# Antibody Fv variants against a Roseococcus YozE SAM-like domain

The surface covered by this antibody Fv takes in both ends of the target, a YozE SAM-like domain-containing protein from Roseococcus. It spans the N-terminus, the first helix, a short strand and loop, and the last helix with its tail. All structures and effects described here were predicted by computer, and binding was never measured.

Target sequence: MLSFQEYVETCRFEDSPEADFVQRAQADGRVAGASSWEELREYLEGELNADAEEMEAAKSVWQAFEQAQVR

Starting Fv: VH: EVQLVESGGGLVQPDGSLRLSCAVSGYDDLKSMEVNWIRQAPGKGLEWVASVLLKGQFAYNPSVKGRITISRDDSKNTFYLQMNSLRAEDTAVYYCARLYGDDEVVYLDVWGQGTLVTVSS VL: DIQLTQSPSSLSASVGDRVTITCRASQSLSDDGKNYLNWYQQKPGKAPKLLIYAASSLQSGVPSRFSGSGSGTDFTLTISSLQPEDFATYYCQQGMIVLPTFGQGTKVEIK

The two are predicted to dock like this:
């Protein structure tokens, strides 16, 4: 199965908050290494203090990652 | 019926650039279409190069290492593959193929005829 | 990520023979009763053409002598009675993730 780390290294978004989040994931191994949405959300909110726009982008990217495997 | 036609191939020198086109007919909502560029070096098998996916996503084979960019022009009903810093190993026939699926299984149901890219040594 | 290995790499057979090609995946391509493996035929100088999707479903217009089977990591394409027009290379491809991976191909030559 495709890991979130593999997904963010392979897939890109056109200029968007999603693209910015993917760049953060590529730079932060705890972001890319998340094994669930809950783990990712907790880290972004609790340790990185992500704002609402970034949280929305992260959720959108995570949903696209899930859809790439179950279509 | 949906048809895909590639064009833009040719002979190019190493380190050169080339833009391939995948013109779509029989379907005019490219935003809802997912397309893959697949290449085949002479005498070799099929290798995935890049994809246009839904919701503004693009995906690229790591082997092309940021040298390839996909784009879509809805007004011309065409997808493009921009190839830069070309190398001899990029010599191949390049196909575009539509990704389609029902019941969560996806497959490449429509293929173009291919366009040959030759990178001189 | 998902690797597909076909066997054999090539074969020669006579018209009328039963031909079997296998595809082995590095991880299971089965989930909830669905099998995410597709087969393509490519004749010399032509683009690949979809034959079978979801391991066993025949694409429209494909002769009934072609069939697919398998689950998990092991899949088979069978041609029940080889015809001269079946001279081609056959590829398996995983459809479990949207980023396609292909087997290396199996070349079928007619004696």
């Amino acid at each position: 199965m495709l890991s979130f780390q593999e997904y963010v290294e392979t897939c890109r978004f056109e200029d968007s908050p999603e693209a910015d989040f993917v760049q953060r994931a590529q730079a932060d191994g705890r972001v890319a290494g998340a094994s669930s949405w809950e783990e990712l959300r907790e880290y972004l909110e609790g340790e990185l203090n992500a704002d609402a726009e970034e949280m929305e982008a992260a959720k959108s990217v995570w949903q696209a990652f899930e859809q790439a495997q179950v279509r | 019926e949906v048809q895909l036609v590639e064009s833009g191939g040719g002979l190019v020198q190493p380190d050169g650039s080339l833009r391939l086109s995948c013109a779509v007919s029989g379907y005019d909502d490219l935003k809802s279409m997912e397309v893959n560029w697949i290449r085949q070096a002479p005498g070799k098998g099929l290798e995935w190069v890049a994809s246009v996916l839904l919701k503004g996503q693009f995906a690229y084979n790591p082997s092309v290492k940021g040298r390839i960019t996909i784009s879509r022009d809805d007004s011309k009903n065409t997808f493009y593959l921009q190839m830069n810093s070309l190398r001899a190993e990029d010599t191949a026939v390049y196909y575009c193929a539509r990704l389609y699926g029902d019941d969560e299984v996806v497959y490449l149901d429509v293929w173009g005829q291919g366009t040959l890219v030759t990178v001189s040594s | 990520d998902i690797q597909l290995t076909q066997s054999p790499s090539s074969l020669s057979a006579s018209v009328g023979d039963r031909v079997t090609i296998t595809c082995r995946a590095s991880q299971s391509l089965s989930d909830d009763g669905k099998n995410y493996l597709n087969w393509y035929q490519q004749k010399p100088g032509k683009a690949p053409k979809l034959l079978i999707y979801a391991a066993s479903s025949l694409q429209s217009g494909v002769p009934s002598r072609f069939s697919g089977s398998g689950s998990g990591t092991d899949f088979t394409l069978t041609i029940s009675s080889l015809q001269p027009e079946d001279f081609a290379t056959y590829y398996c491809q995983q459809g479990m993730i949207v980023l396609p991976t292909f087997g290396q191909g199996t070349k079928v030559e007619i004696k």

Binder residues are marked HC (heavy chain) or LC (light chain), and unmarked residues belong to the target. Numbering is sequential along each chain and follows no antibody scheme. Each variant was made from the best design so far and compared with it.

## 1. HC E34Q + LC M96Q

The HC E34Q + LC M96Q variant was predicted to bind less tightly than the starting design. HC Glu34 in CDR-H1 had formed a salt bridge with Arg71, and LC Met96 in CDR-L3 had rested against Met1. Glutamine removed the charge from one and made the other polar. No reliable pose emerged, and either substitution could have been responsible.

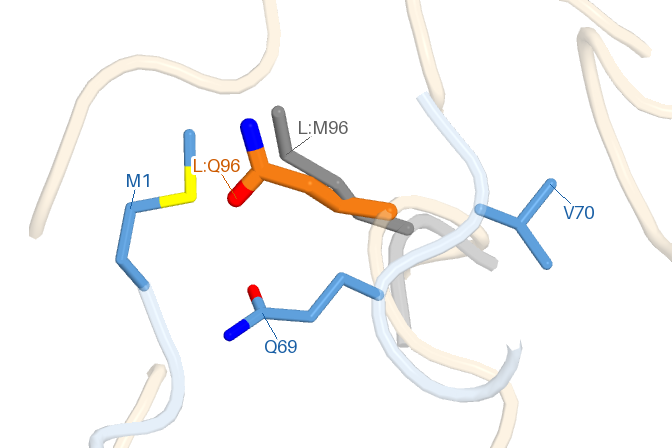
LC M96Q near Met1, Gln69 and Val70, with the old side chain gray, the new one orange and target residues blue. Here and below, any dashes link polar atoms that lie close in one sampled model; the text counts only contacts that most of the models share.

## 2. HC F58V + HC E104S

With HC F58V + HC E104S, predicted binding suffered. HC Phe58 in CDR-H2 had made a backbone hydrogen bond with Arg12 and leaned on Glu14, while HC Glu104 in CDR-H3 had lain against Arg71. Both replacements were smaller and may have covered less of the target, but the pose was too uncertain to tell.

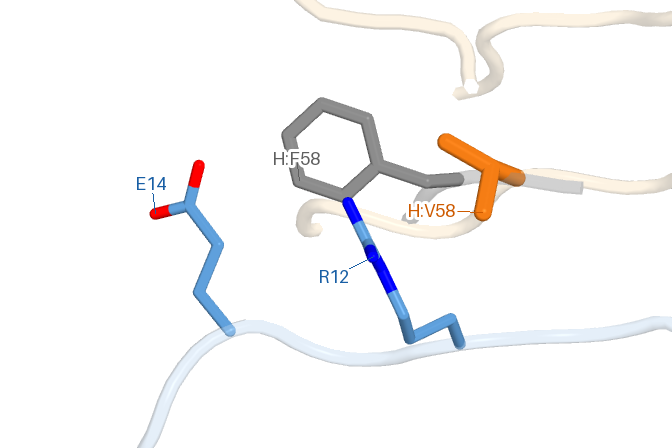
HC F58V beside Arg12 and Glu14.

## 3. HC E34T + LC V98D

HC E34T + LC V98D weakened modelled binding. Threonine could not keep the salt bridge to Arg71. LC Val98 had packed against Ala68 and Arg71 and bonded to the Ala68 backbone, so aspartate may have put a charge where a nonpolar group fitted better. The complex could not be modelled with confidence.

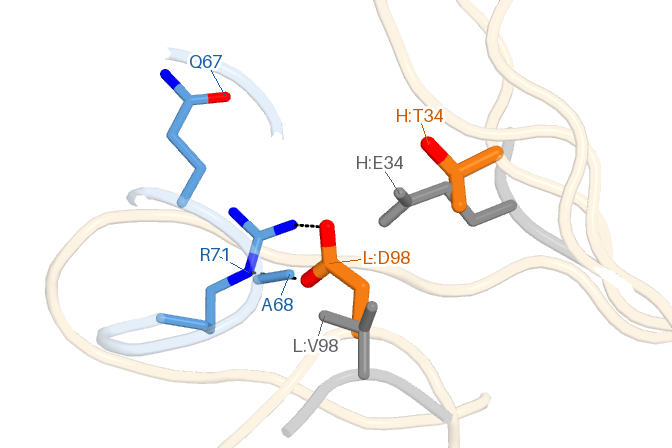
LC V98D and HC E34T with Gln67, Ala68 and Arg71.

## 4. HC E104D + LC D31Y

The predicted effect of HC E104D + LC D31Y was favorable, and both were carried forward. The shorter HC Asp104 only grazed Arg71. In CDR-L1, LC Asp31 had made no lasting contact, whereas tyrosine reached Val70. An aromatic ring against valine is a plausible source of the gain, although the substitutions were not tested separately.

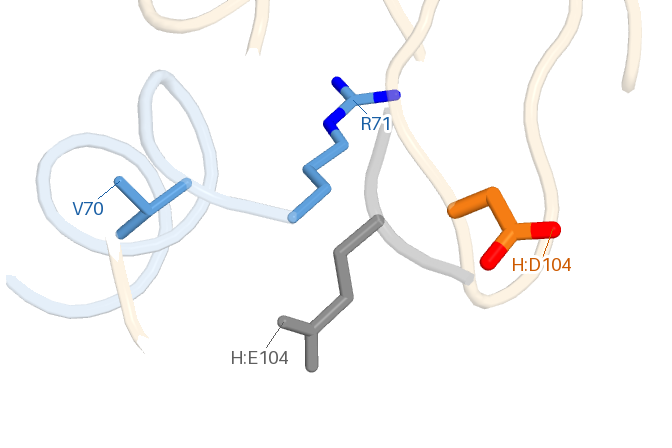
HC E104D near Val70 and Arg71.

## 5. LC M96D

Taken alone, LC M96D was expected to bind less tightly than the best design so far. LC Met96 now lay against Val70 and shared a backbone hydrogen bond with it. Aspartate gave no dependable pose, perhaps because a carboxylate is costly to bury against a nonpolar side chain.

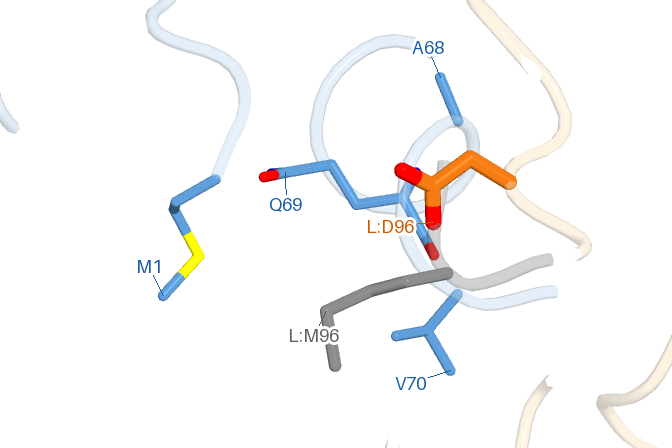
LC M96D among Met1, Ala68, Gln69 and Val70.

## 6. HC F58R + LC I97L

For HC F58R + LC I97L, computed binding suffered badly. Arginine replaced the ring lying by Arg12 and Glu14, and leucine reshaped the CDR-L3 residue that had packed against Leu2. Repulsion from Arg12 or a poorer fit at Leu2 was possible, but there was no trustworthy pose to examine.

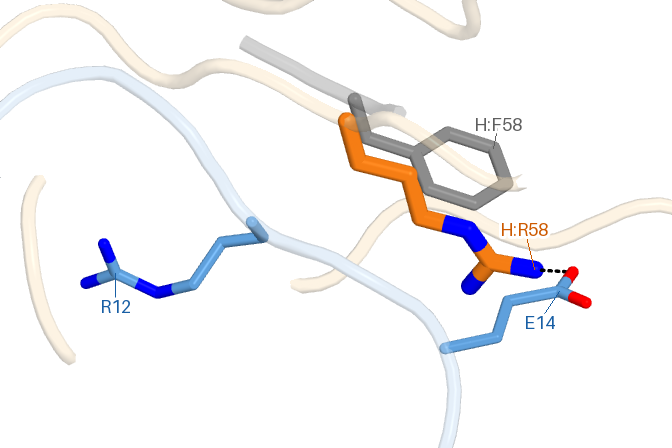
HC F58R beside Arg12 and Glu14.

## 7. HC G56A + LC Y31E

HC G56A + LC Y31E caused a sharp deterioration in predicted binding, and the pose became uncertain. HC Gly56 had bonded backbone to backbone with Glu14, and alanine may have restricted that part of CDR-H2. Glutamate also put a charge in place of the ring on Val70.

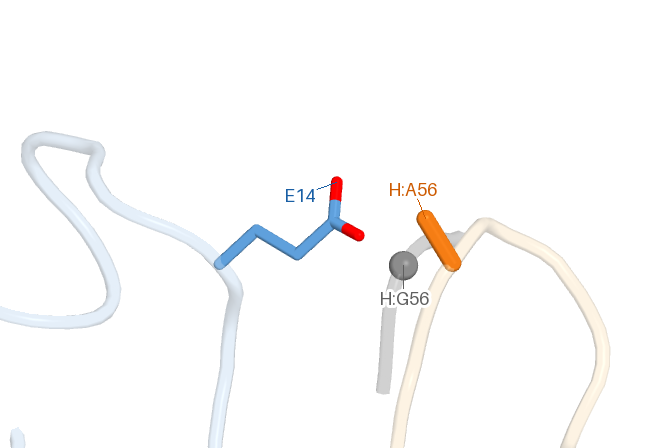
HC G56A next to Glu14.

## 8. HC L54P

The effect of HC L54P on modelled binding was favorable, and it was kept. Neither leucine nor proline made steady contact with the target. Elsewhere, LC Tyr31 gained a hydrogen bond to the Arg71 backbone and LC Ile97 reached Met1. Proline may have stiffened CDR-H2 in a useful shape, though local contacts did not explain the gain.

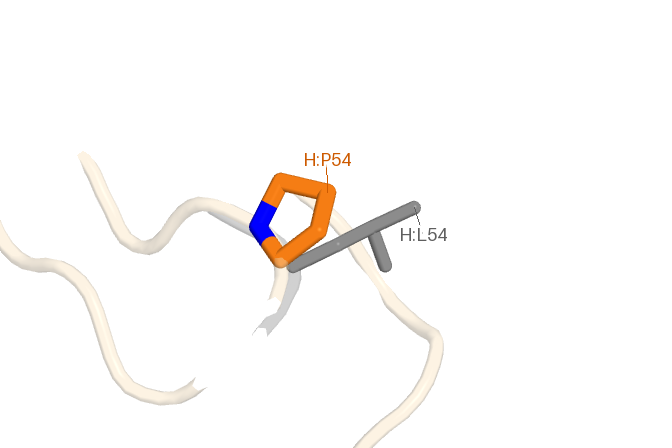
HC L54P, with no target residue close enough to be drawn.

## 9. HC K55R + HC Y60E

The HC K55R + HC Y60E variant was predicted to bind far more tightly, and both substitutions were retained. HC Lys55 had only brushed Phe13, Gln63 and Gln67, whereas arginine lay on Ala64 and hydrogen-bonded to Gln67 in the last helix. HC Tyr60 had packed against Arg12 and bonded to the Thr10 backbone. Glutamate traded those contacts for a salt bridge with Arg12.

HC Phe58 also gained packing against Arg12. In the framework, the HC Ile70 backbone hydrogen-bonded to Arg12, and HC Arg72 formed a salt bridge with Glu14. Better charge pairing probably contributed, but neither substitution could be credited alone.

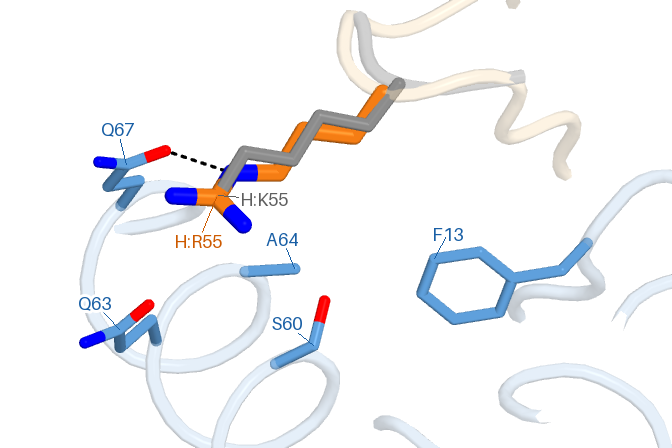
HC K55R with Phe13, Ser60, Gln63, Ala64 and Gln67.

## 10. HC F58I + LC M96D

With HC F58I + LC M96D, expected binding fell steeply. HC Phe58 had been lying across Arg12 and Glu14, and LC Met96 touched both Met1 and Val70. Nonpolar packing was probably disturbed in both chains, and no reliable pose remained.

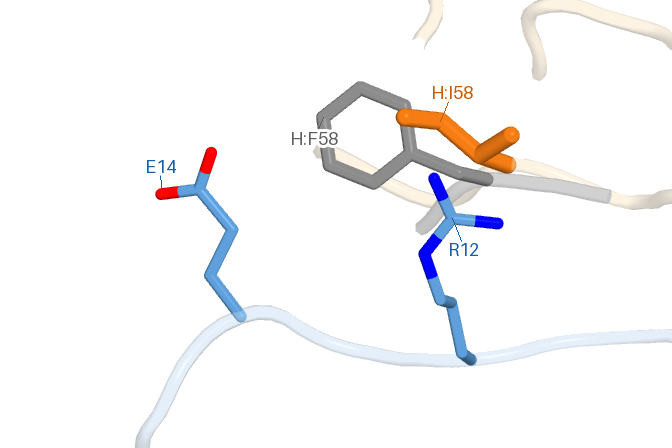
HC F58I beside Arg12 and Glu14.

## 11. HC M33L + LC M96D

HC M33L + LC M96D made predicted binding much worse and left the pose unresolved. HC Met33 in CDR-H1 had no stable target contact. Losing LC Met96 from Met1 and Val70 was the likelier cause, since aspartate there had already been unfavorable alone.

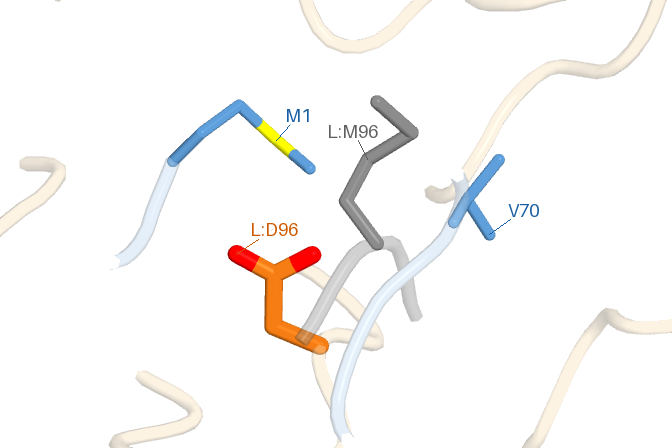
LC M96D near Met1 and Val70, with the variant laid onto the earlier design's pose.

## 12. HC S32D + HC F58I

The computed effect of HC S32D + HC F58I was strongly detrimental. HC Ser32 had made no regular contact with the target, so suspicion fell on the ring removed from Arg12 and Glu14. Without a dependable pose, the added CDR-H1 charge could not be ruled out.

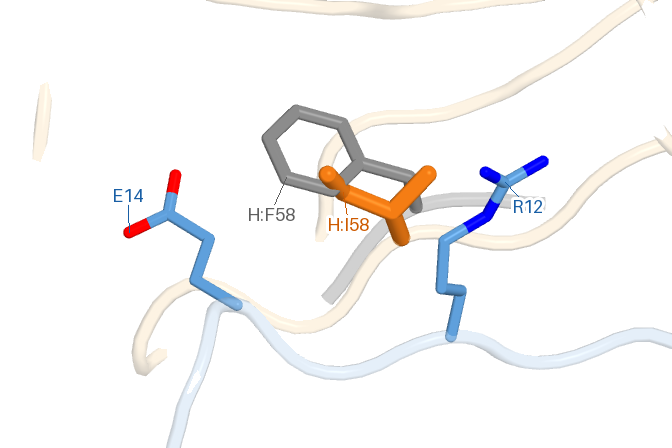
HC F58I with Arg12 and Glu14.

## 13. HC F58I

Taken alone, HC F58I was predicted to bind far less tightly, again with an uncertain pose. This substitution was therefore sufficient for a large loss. Isoleucine is hydrophobic too, which suggested that the flat ring of phenylalanine mattered for covering Arg12 and Glu14. The earlier valine and arginine variants were consistent with that reading.

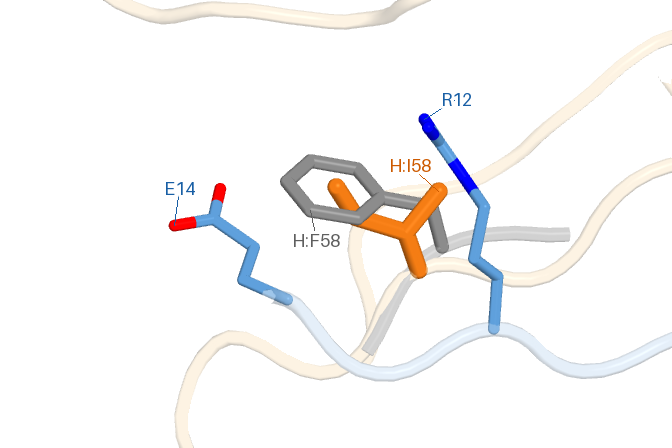
HC F58I near Arg12 and Glu14.

## 14. HC G56I

With HC G56I, modelled binding suffered. Isoleucine kept the backbone hydrogen bond with Glu14 and added packing against it, so the contacts did not explain the loss. Glycine may permit a loop shape that a side chain strains, which would also fit the alanine variant.

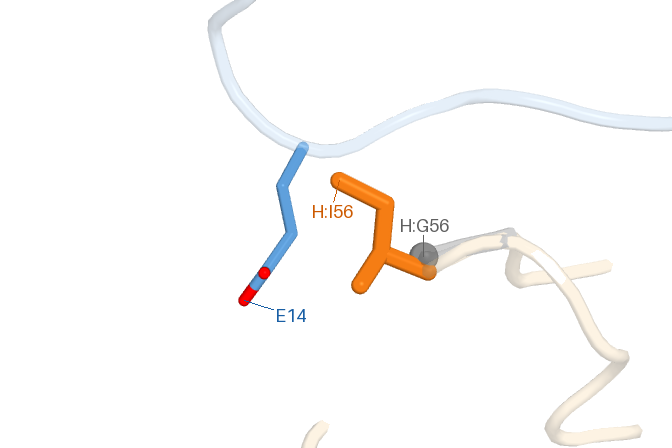
HC G56I next to Glu14.

## 15. LC Q27E + LC Y31N

LC Q27E + LC Y31N left predicted binding about steady, and the pair was not kept. Like the glutamine before it, LC Glu27 hydrogen-bonded to the Met1 backbone, and it also packed against Met1. LC Asn31 still touched Val70 but lost tyrosine's packing against Arg71. The changes may have offset each other, or both may have mattered little.

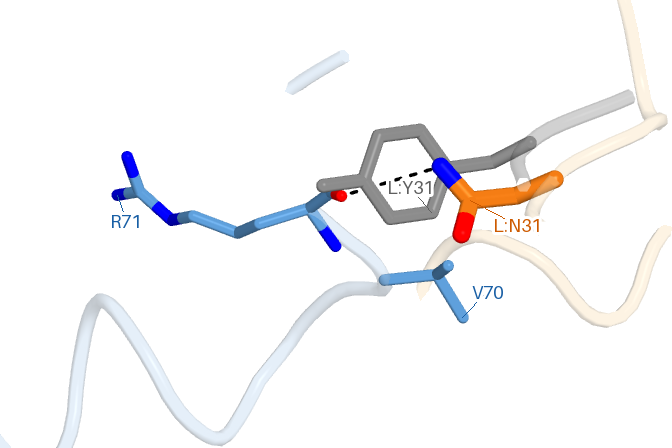
LC Y31N near Val70 and Arg71.

## 16. LC M96D

The expected effect of LC M96D, now tested alone on a later design, was strongly detrimental. Methionine had spanned Met1 and Val70 at opposite ends of the target chain, and aspartate again gave no reliable pose. A short, charged side chain seemed unable to fill that nonpolar space.

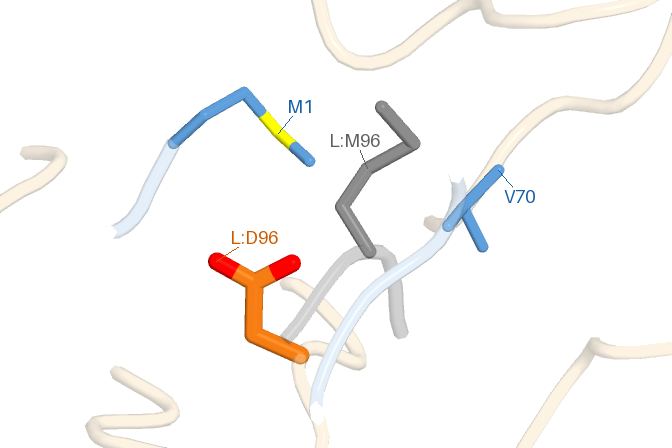
LC M96D with Met1 and Val70, the variant laid onto the earlier design's pose.

## 17. LC L99W

The LC L99W variant was predicted to bind about as tightly as the best design so far, and it was not adopted. LC Leu99 in CDR-L3 had only skimmed Thr10 and Cys11, while tryptophan packed against both and against Leu2. HC Glu60 gained packing with Arg12, but LC Ile97 lost Met1. The ring apparently fitted without a net benefit.

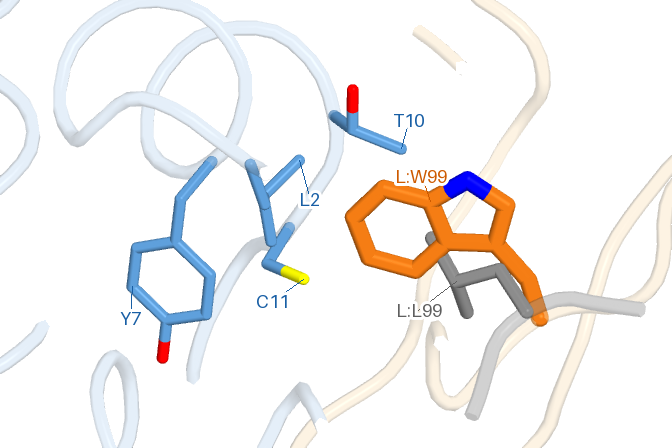
LC L99W among Leu2, Tyr7, Thr10 and Cys11.

## 18. LC Y36R

With LC Y36R, computed binding suffered. LC Tyr36 in CDR-L1 had packed against Val70, which arginine hardly reached, and LC Tyr31 lost its packing against Arg71. The HC Glu34 salt bridge with Arg71 reappeared, but apparently did not make up for the lost packing.

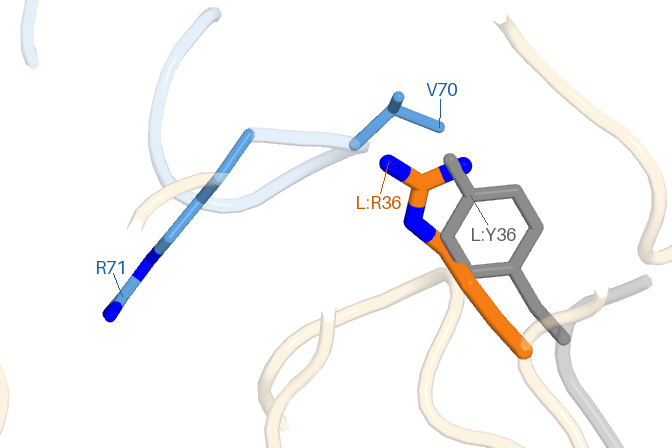
LC Y36R near Val70 and Arg71.

## What the predictions favor

The best design overall was variant 9, carrying HC L54P + HC K55R + HC Y60E + HC E104D + LC D31Y. It had a confidently modelled interface and far better predicted binding than the starting design.

Final Fv: VH: EVQLVESGGGLVQPDGSLRLSCAVSGYDDLKSMEVNWIRQAPGKGLEWVASVLPRGQFAENPSVKGRITISRDDSKNTFYLQMNSLRAEDTAVYYCARLYGDDDVVYLDVWGQGTLVTVSS VL: DIQLTQSPSSLSASVGDRVTITCRASQSLSYDGKNYLNWYQQKPGKAPKLLIYAASSLQSGVPSRFSGSGSGTDFTLTISSLQPEDFATYYCQQGMIVLPTFGQGTKVEIK

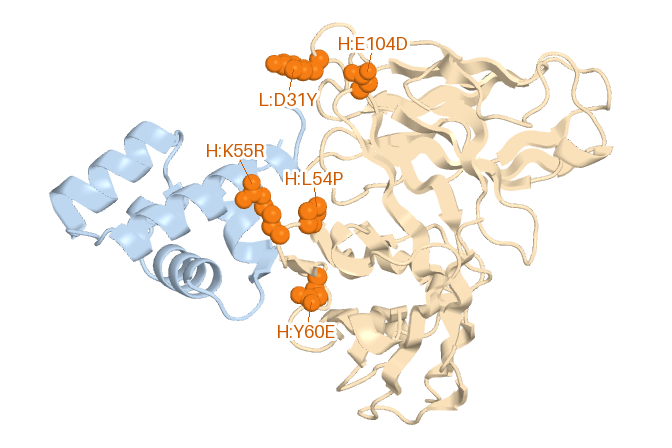
The final complex, with the target pale blue, the binder pale orange and side chains that differ from the start as orange spheres.

Along the target's strand and loop, the predictions favored backbone pairing with CDR-H2, supported by flexible HC Gly56 and aromatic HC Phe58. The best design also matched charges, with HC Glu60 at Arg12 and HC Arg72 at Glu14, and used the long HC Arg55 to reach Ala64 and Gln67. Proline was preferred to leucine at HC position 54.

At the target's termini, the predictions favored mostly nonpolar cover: LC Met96 across Met1 and Val70, LC Tyr36 on Val70, LC Ile97 on Met1 and Leu2, and LC Val98 on Ala68. The last two were changed only alongside other substitutions, so their importance was less certain. LC position 31 appeared to accept tyrosine or asparagine.

The clearest things to avoid were aspartate at LC 96, arginine at LC 36, loss of the ring at HC 58 and bulk at HC 56. Extra packing alone did not guarantee better predicted binding.